Q: What surface of the target does the binder cover?

A: The target is a DUF3489 domain-containing protein from Alphaproteobacteria. The binder, an antibody Fv, lays its light chain over two helices, while its heavy chain meets a loop and nearby strands. Every structure and binding verdict here comes from computation, with nothing measured.

Q: These are the starting sequences.

Target: MSKSKPAAPKPAQPTPKVTKLDQLIALLKAPDGATMEEMVAATGWQAHSIRGAMAGALRKKGLAATSAKTDHVRRWRLTEAGGAQ

Binder: VH: DVQLQESGPSLVKPSQTLSLTCSVTGDSSRVRYASWIRKFPGNRLEYMGYVYNDGSTKYNPSLKSRISITRDTSKNQYYLDLNSVTTEDTATYYCANISRKYWGQGTLVTVSA VL: DIVLTQSPATLSVTPGNSVSLSCRASQSVYSFVHWYQQKSHESPRLLIKYEELLLSGIPSRFRGRGRGTRFRLSINSVETEDFGMYFCQQQYGGIYTFGGGTKLEIK

The predicted pose of the binder on its target:
């Protein structure tokens, strides 16, 4: 007599929500990066919160944003922060 | 201002490589990457990929075995190579930049025996 | 791939009337949707970035709304210059994808 155990499926778990920080990261990965106005529109955060995230929360994830100014418009773009251990 | 212009052959035979150039003029210092987009007969748009000035690329997975996007920053040019074309690759090809605010005029490429 | 479905395929309107064009994503793209206009024999023209940001020089009669999987482009009081194709495009995940377009034509 062959034996097999039916595996009762667990109820489906909800998929994890993408945080506002994750959305900011996705926006900064775009090849031309983002202006502050674009980051505010995408996240719904105020500019000071976005600056705080770039100064702190990104670094905690091992990421960094750099910026360049062209024609008085500053754009931020994600760089791969070094893997310094 | 920045201007983009596509150039290359308008007719390519099946199995050949389609090669296009995107030339950037004007304030080219604002250009950090180029995207290639094509429009099929019937108005369907397809994002093909991009190359950043540091050489990094991202390609549409449906094209990954056939596509190469490169650049020469000293010439302010970006290049599209699409290998092993078929009639399904007949389209108008565009290069675009700066959140796709700037687009070239487009170039129609017909793939026909 | 994230599929964008635009409806209707064709929308006929008399100038002066208002219209709304739909774009539906197969999964959430949050606010990462852009809208383009393309007239015959022209290159695409970017109208709106990131769901609601109107580009400089685009008339204020254009307005974007939506989030997640459902997005709309509204045109209040359509002008004759507005006829043409409209495309949505997502820039959230994977390779970027476009909707199939809505043709706005004179009634």
């Amino acid at each position: 007599m062959s034996k097999s155990k039916p595996a009762a499926p667990k109820p489906a778990q909800p998929t994890p929500k993408v945080t506002k920080l994750d959305q900011l990261i996705a926006l900064l990965k775009a090849p031309d990066g983002a202006t502050m106005e674009e980051m505010v529109a995408a996240t719904g955060w105020q500019a000071h919160s976005i600056r705080g995230a770039m100064a702190g929360a990104l670094r905690k994830k091992g990421l960094a944003a750099t910026s360049a100014k062209t024609d008085h418009v500053r754009r931020w773009r994600l760089t791969e922060a070094g893997g310094a251990q | 201002d920045v201007q983009l212009q596509e150039s290359g052959p308008s007719l390519v035979k099946p199995s050949q490589t389609l090669s296009l150039t995107c030339s950037v003029t004007g304030d080219s210092s604002r250009v950090r990457y180029a995207s290639w987009i094509r429009k099929f007969p019937g108005n369907r748009l397809e994002y093909m990929g991009y190359v950043y000035n540091d050489g990094s690329t991202k390609y549409n997975p449906s094209l990954k075995s056939r596509i190469s996007i490169t650049r020469d920053t000293s010439k302010n040019q970006y290049y599209l190579d699409l290998n092993s074309v078929t009639t399904e690759d007949t389209a108008t090809y565009y290069c675009a930049n700066i959140s796709r605010k700037y687009w070239g005029q487009g170039t129609l490429v017909t793939v026909s025996a | 791939d994230i599929v964008l479905t635009q409806s209707p395929a064709t929308l006929s309107v008399t100038p002066g009337n208002s219209v709304s064009l739909s774009c539906r994503a197969s999964q959430s793209v949050y606010s990462f949707v852009h809208w383009y206009q393309q007239k015959s024999h022209e290159s695409p023209r970017l109208l709106i970035k990131y769901e609601e940001l109107l580009l400089s020089g685009i008339p204020s009669r254009f307005r974007g709304r939506g989030r997640g999987t459902r997005f709309r482009l509204s045109i209040n009081s359509v002008e004759t210059e507005d006829f043409g194709m409209y495309f949505c495009q997502q820039q959230y995940g994977g390779i970027y994808t476009f909707g199939g377009g809505t043709k706005l034509e004179i009634k």

How are residues named?

A: Numbering is sequential along each chain. Binder residues are marked heavy or light, and unmarked ones are the target's. Each trial is compared with the baseline, the best design so far.

Q: I can only afford swaps predicted to improve binding. Does light F32L qualify?

A: It doesn't; predicted binding is flat. This CDR-L1 phenylalanine rests on Q23, A26, L27 and A42, which leucine only grazes. Heavy R32 gains a hydrogen bond to T70, perhaps compensating.

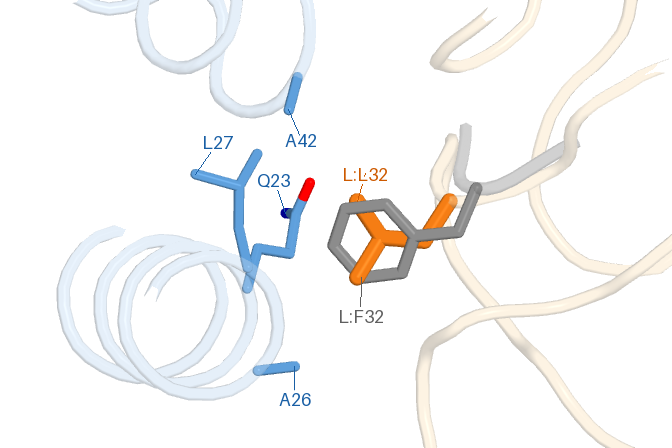
Light F32L beside Q23, A26, L27 and A42, with the old side chain gray, the new one orange and target residues blue. In every panel, a dashed line is a polar contact in that particular model; the description keeps to bonds found in a majority of the models.

Q: Does heavy R32W + light S31M make a better binder in the model?

A: No, it's about the same. In CDR-H1, arginine hardly reaches A68, whereas tryptophan lies against D32 and R75 and hydrogen-bonds to the P31 backbone. In CDR-L1, methionine trades serine's bond to the A42 backbone for packing. Gains and losses may cancel.

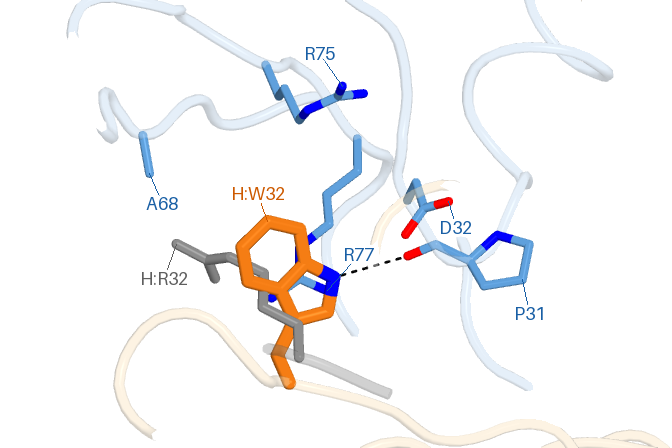
Heavy R32W with P31, D32, A68, R75 and R77.

Q: What is the predicted effect of heavy R30S?

A: Improvement. This CDR-H1 position keeps its T70 contact but loses a salt bridge to D71, which now hydrogen-bonds to heavy Y102. An exposed salt bridge may not repay the cost of immobilizing a long arginine. The swap joins the baseline.

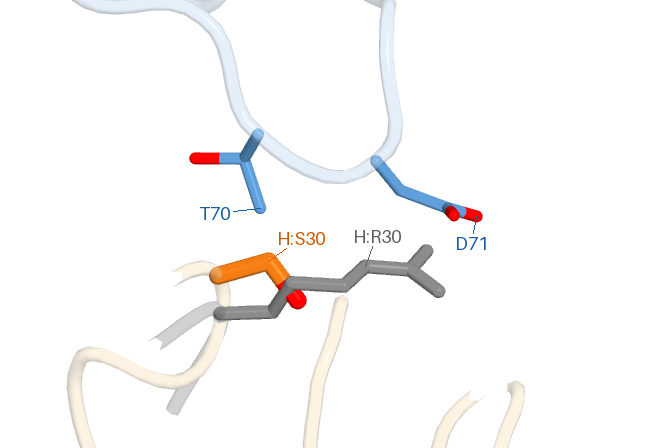
Heavy R30S near T70 and D71.

Q: Is heavy S30H + heavy Y50V predicted to bind more strongly or weakly than the baseline?

A: More weakly. Histidine touches D71 as well as T70, but valine in CDR-H2 loses tyrosine's contact with P31, and heavy S99 loses its hydrogen bonds to D32. Aromatic rings stack well on proline, so that loss could matter, though neither swap is isolated.

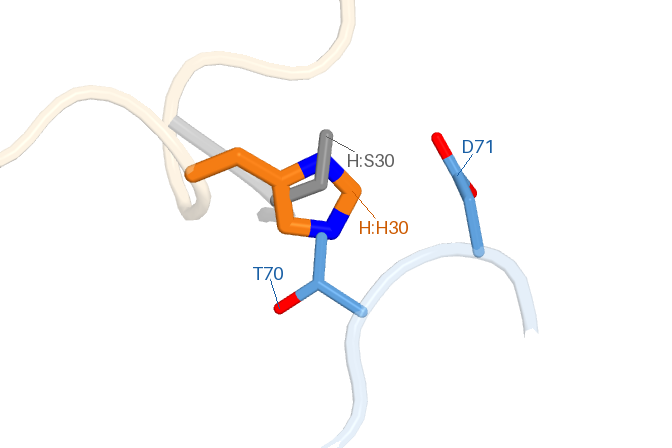
Heavy S30H near T70 and D71.

Q: Does light L53Y qualify as a predicted gain?

A: It doesn't; modelled binding goes down. The CDR-L2 leucine sits across E37, E38 and A41. Tyrosine hydrogen-bonds to E37 but leaves the other two, suggesting that a close fit along this helix outweighs one polar bond.

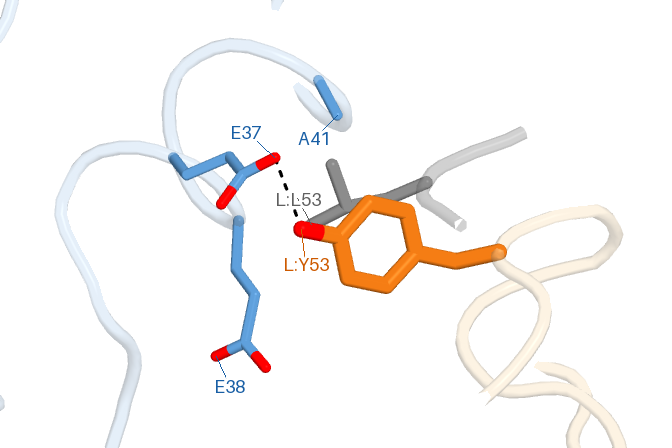
Light L53Y against E37, E38 and A41.

Q: Is light Y30F + light S31R expected to make a better binder?

A: Yes, it is. In CDR-L1, phenylalanine keeps tyrosine's contacts with V18 and Q23 without the hydroxyl. Arginine replaces serine's bond to the A42 backbone with one to the A41 backbone, and also leans on A42. Its reach may suit the helix end, where backbone carbonyls are exposed. The credit can't be divided, and both swaps carry forward.

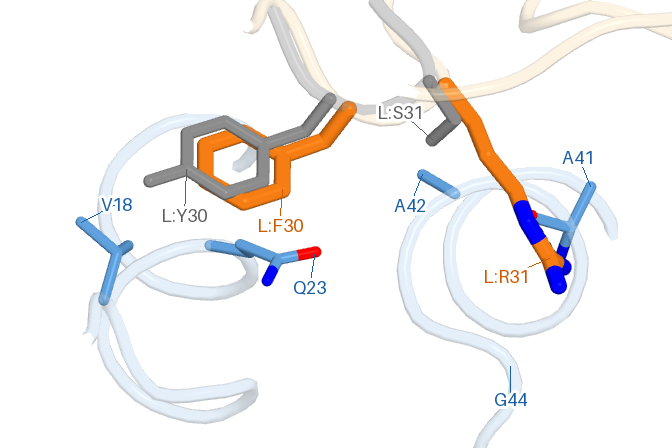
Light Y30F + light S31R with V18, Q23, A41, A42 and G44.

Q: What verdict describes the prediction for heavy R32M + light F32I?

A: Decline. Methionine loses the contact that arginine makes with T70 in this baseline. Isoleucine keeps L27 but gives up Q23 and A42. Either loss could be responsible, and since leucine was tolerated at light 32, losing the ring is not a full explanation.

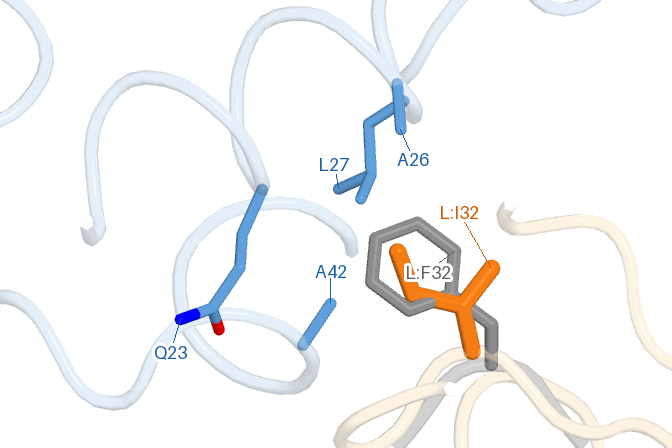
Light F32I beside Q23, A26, L27 and A42.

Q: Does heavy Y33L + heavy Y52D come out stronger or weaker?

A: Neither; it is predicted to be about level. Leucine in CDR-H1 keeps P31 but loses packing and a hydrogen bond with D32. Aspartate in CDR-H2 exchanges tyrosine's packing on P31 and R77 for a salt bridge to R77. That charge pair, with heavy I98 now touching P31, may offset the losses.

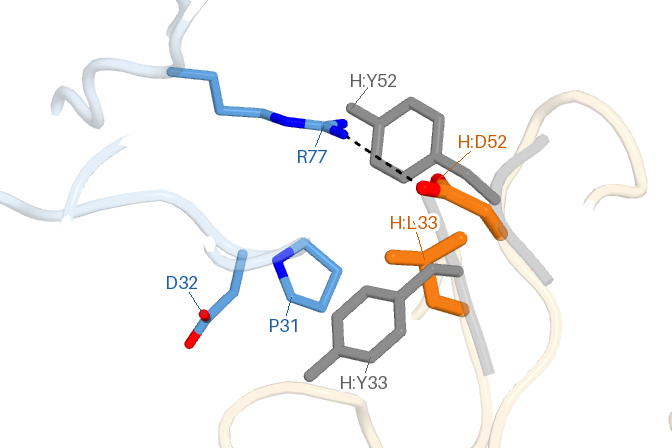
Heavy Y33L + heavy Y52D around P31, D32 and R77.

Q: If I only pay for predicted gains, does heavy R100A make the cut?

A: It doesn't; computed binding is flat. The CDR-H3 arginine forms a salt bridge with D32 and a hydrogen bond with T70, but presses against the similarly charged R75. Alanine sheds attraction and repulsion together, and a new salt bridge from heavy K101 to D71 may help balance things.

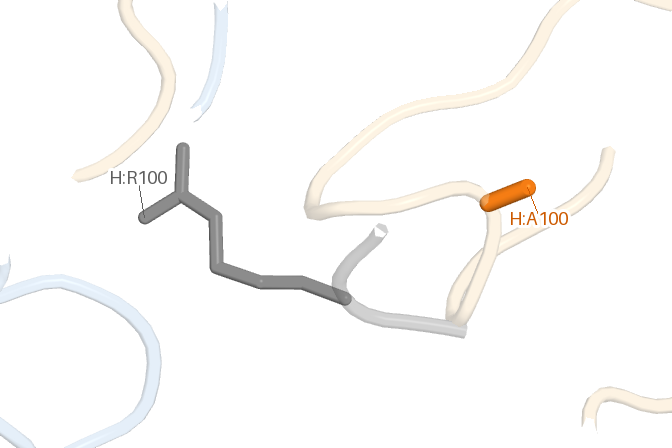
Heavy R100A, with the old binder laid onto the new pose and no target residue near enough to draw.

Q: Does heavy Y102F improve the binder in the model?

A: No, it's no different. Removing this CDR-H3 hydroxyl removes the hydrogen bond to D71, and phenylalanine finds no lasting contact. The bond therefore seems dispensable, and is a doubtful explanation for the earlier gain from heavy R30S.

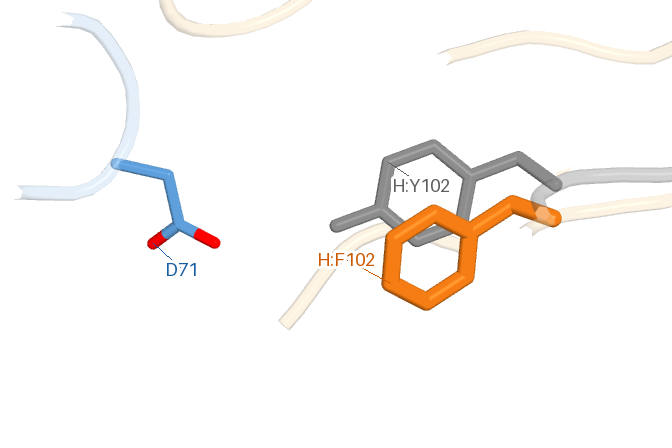
Heavy Y102F near D71.

Q: Give me a verdict on the predicted effect of light Y92W.

A: Improvement. The CDR-L3 tyrosine touches only A26, while tryptophan spans V18, Q23 and A26. Its broader ring probably buries more of the patch that light F30 also covers. This becomes the baseline.

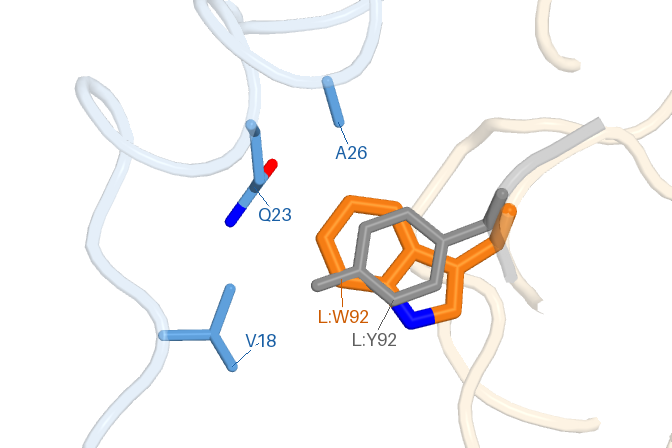
Light Y92W against V18, Q23 and A26.

Q: Is heavy K101G + light E51A a stronger or weaker binder?

A: Neither, about on par in the prediction. These CDR-H3 and CDR-L2 positions have no steady hold on the target before or after, so their charges appear to matter little.

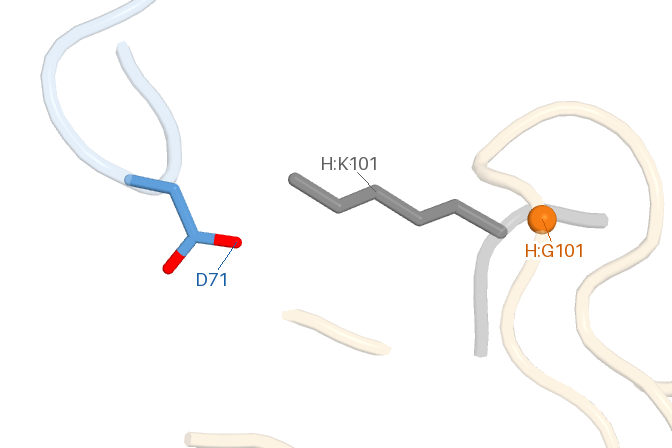
Heavy K101G with D71.

Q: Does light F30G earn a place in my budget?

A: It doesn't; predicted binding falls sharply. Glycine has no side chain to cover V18 and Q23, and may also loosen CDR-L1. Tyrosine and phenylalanine both make those contacts, which points to the ring as the useful feature.

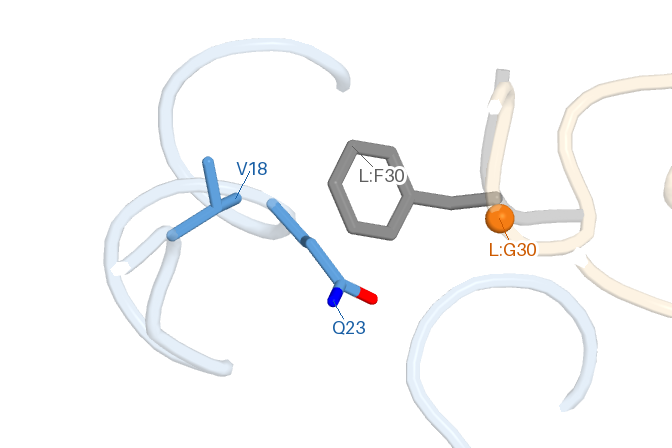
Light F30G near V18 and Q23.

Q: Is heavy S99T + light Y50T modelled as a better binder?

A: No, a far worse one. Threonine in CDR-H3 hydrogen-bonds to D32, which serine only brushes in this baseline. In CDR-L2, tyrosine spans L27, E38, A41 and A42, but threonine keeps just the alanines. Losing that bridge between the helices is the likelier cause, though the swaps come together.

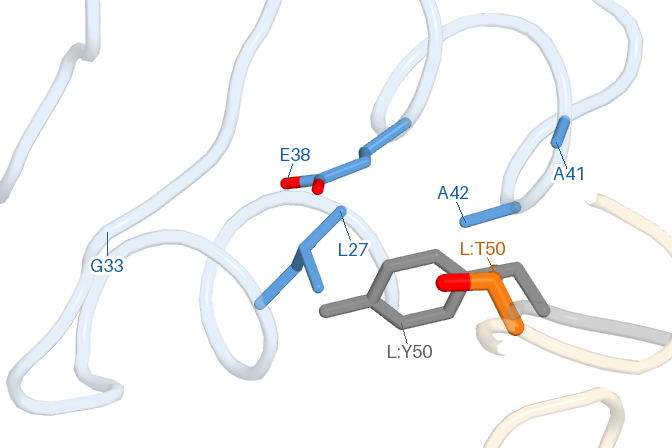
Light Y50T with L27, G33, E38, A41 and A42.

Q: What change in predicted binding comes with light E52I?

A: None. The CDR-L2 glutamate has no steady partner. Isoleucine reaches A41, but light Y50 loses that same contact, so the packing may simply change hands.

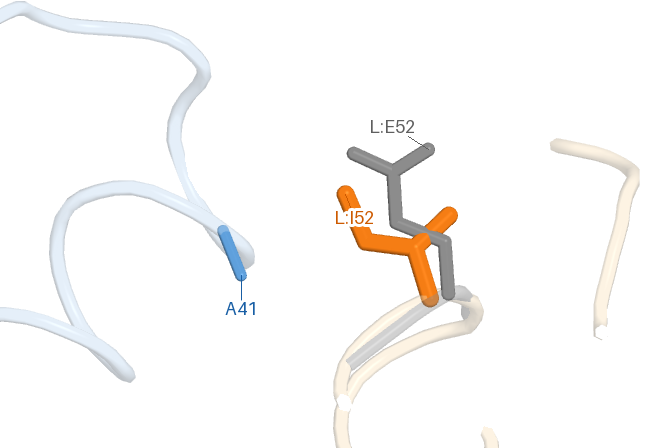
Light E52I beside A41.

Q: Is light F32Q expected to be stronger or weaker than the baseline?

A: Weaker. Glutamine hydrogen-bonds to the Q23 backbone but abandons the packing on Q23, L27 and A42. Given that leucine was tolerated, this spot seems to prefer a nonpolar side chain of suitable shape.

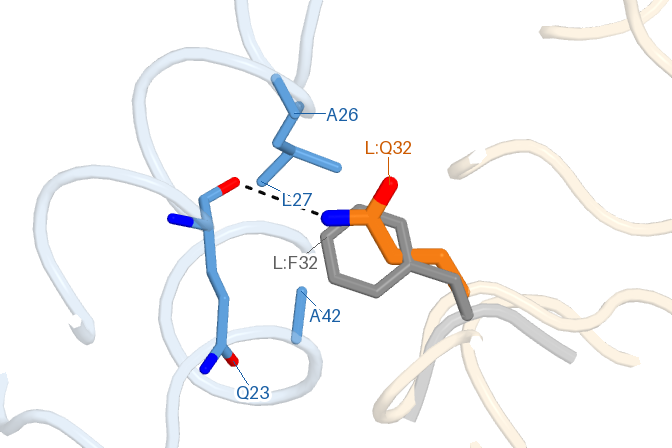
Light F32Q beside Q23, A26, L27 and A42.

Q: Which design comes out best overall?

A: The one carrying heavy R30S + light Y30F + light S31R + light Y92W. It is predicted to bind far better than the start, with a confidently modelled interface.

Its sequence: VH: DVQLQESGPSLVKPSQTLSLTCSVTGDSSSVRYASWIRKFPGNRLEYMGYVYNDGSTKYNPSLKSRISITRDTSKNQYYLDLNSVTTEDTATYYCANISRKYWGQGTLVTVSA VL: DIVLTQSPATLSVTPGNSVSLSCRASQSVFRFVHWYQQKSHESPRLLIKYEELLLSGIPSRFRGRGRGTRFRLSINSVETEDFGMYFCQQQWGGIYTFGGGTKLEIK

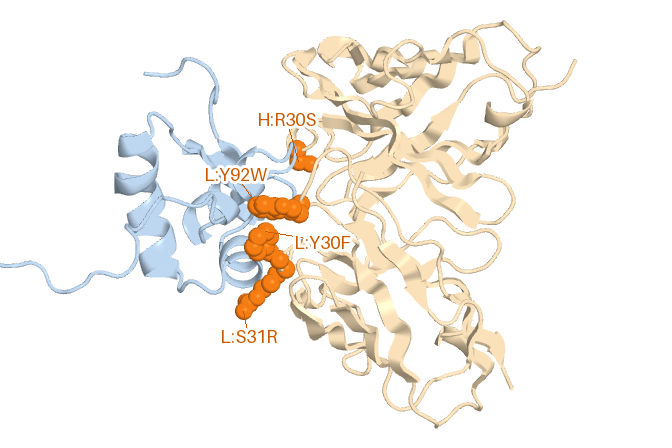
The final complex, with the target pale blue, the binder pale orange and side chains that differ from the start as orange spheres.

Q: What does this target want from a binder?

A: The predictions favor broad, mostly nonpolar coverage of its helices. That means a ring at light 30 over V18 and Q23, tryptophan at light 92 extending to A26, phenylalanine at light 32 against L27 and A42, and leucine at light 53 along E37, E38 and A41. Evidence from paired swaps also supports tyrosine at light 50 across both helices and arginine at light 31 by the A41 backbone. Light K49 pairs with E38 but is untested.

On the heavy side, the predictions favor serine over arginine at 30. Tyrosines at heavy 33, 50 and 52 surround P31, although heavy 33 and 52 tolerate a joint replacement, and the contacts of heavy R100 and heavy Y102 look optional. The main things to avoid are stripping the ring from light 30, probably shrinking light Y50, and trading broad packing at light 32 or light 53 for a lone hydrogen bond.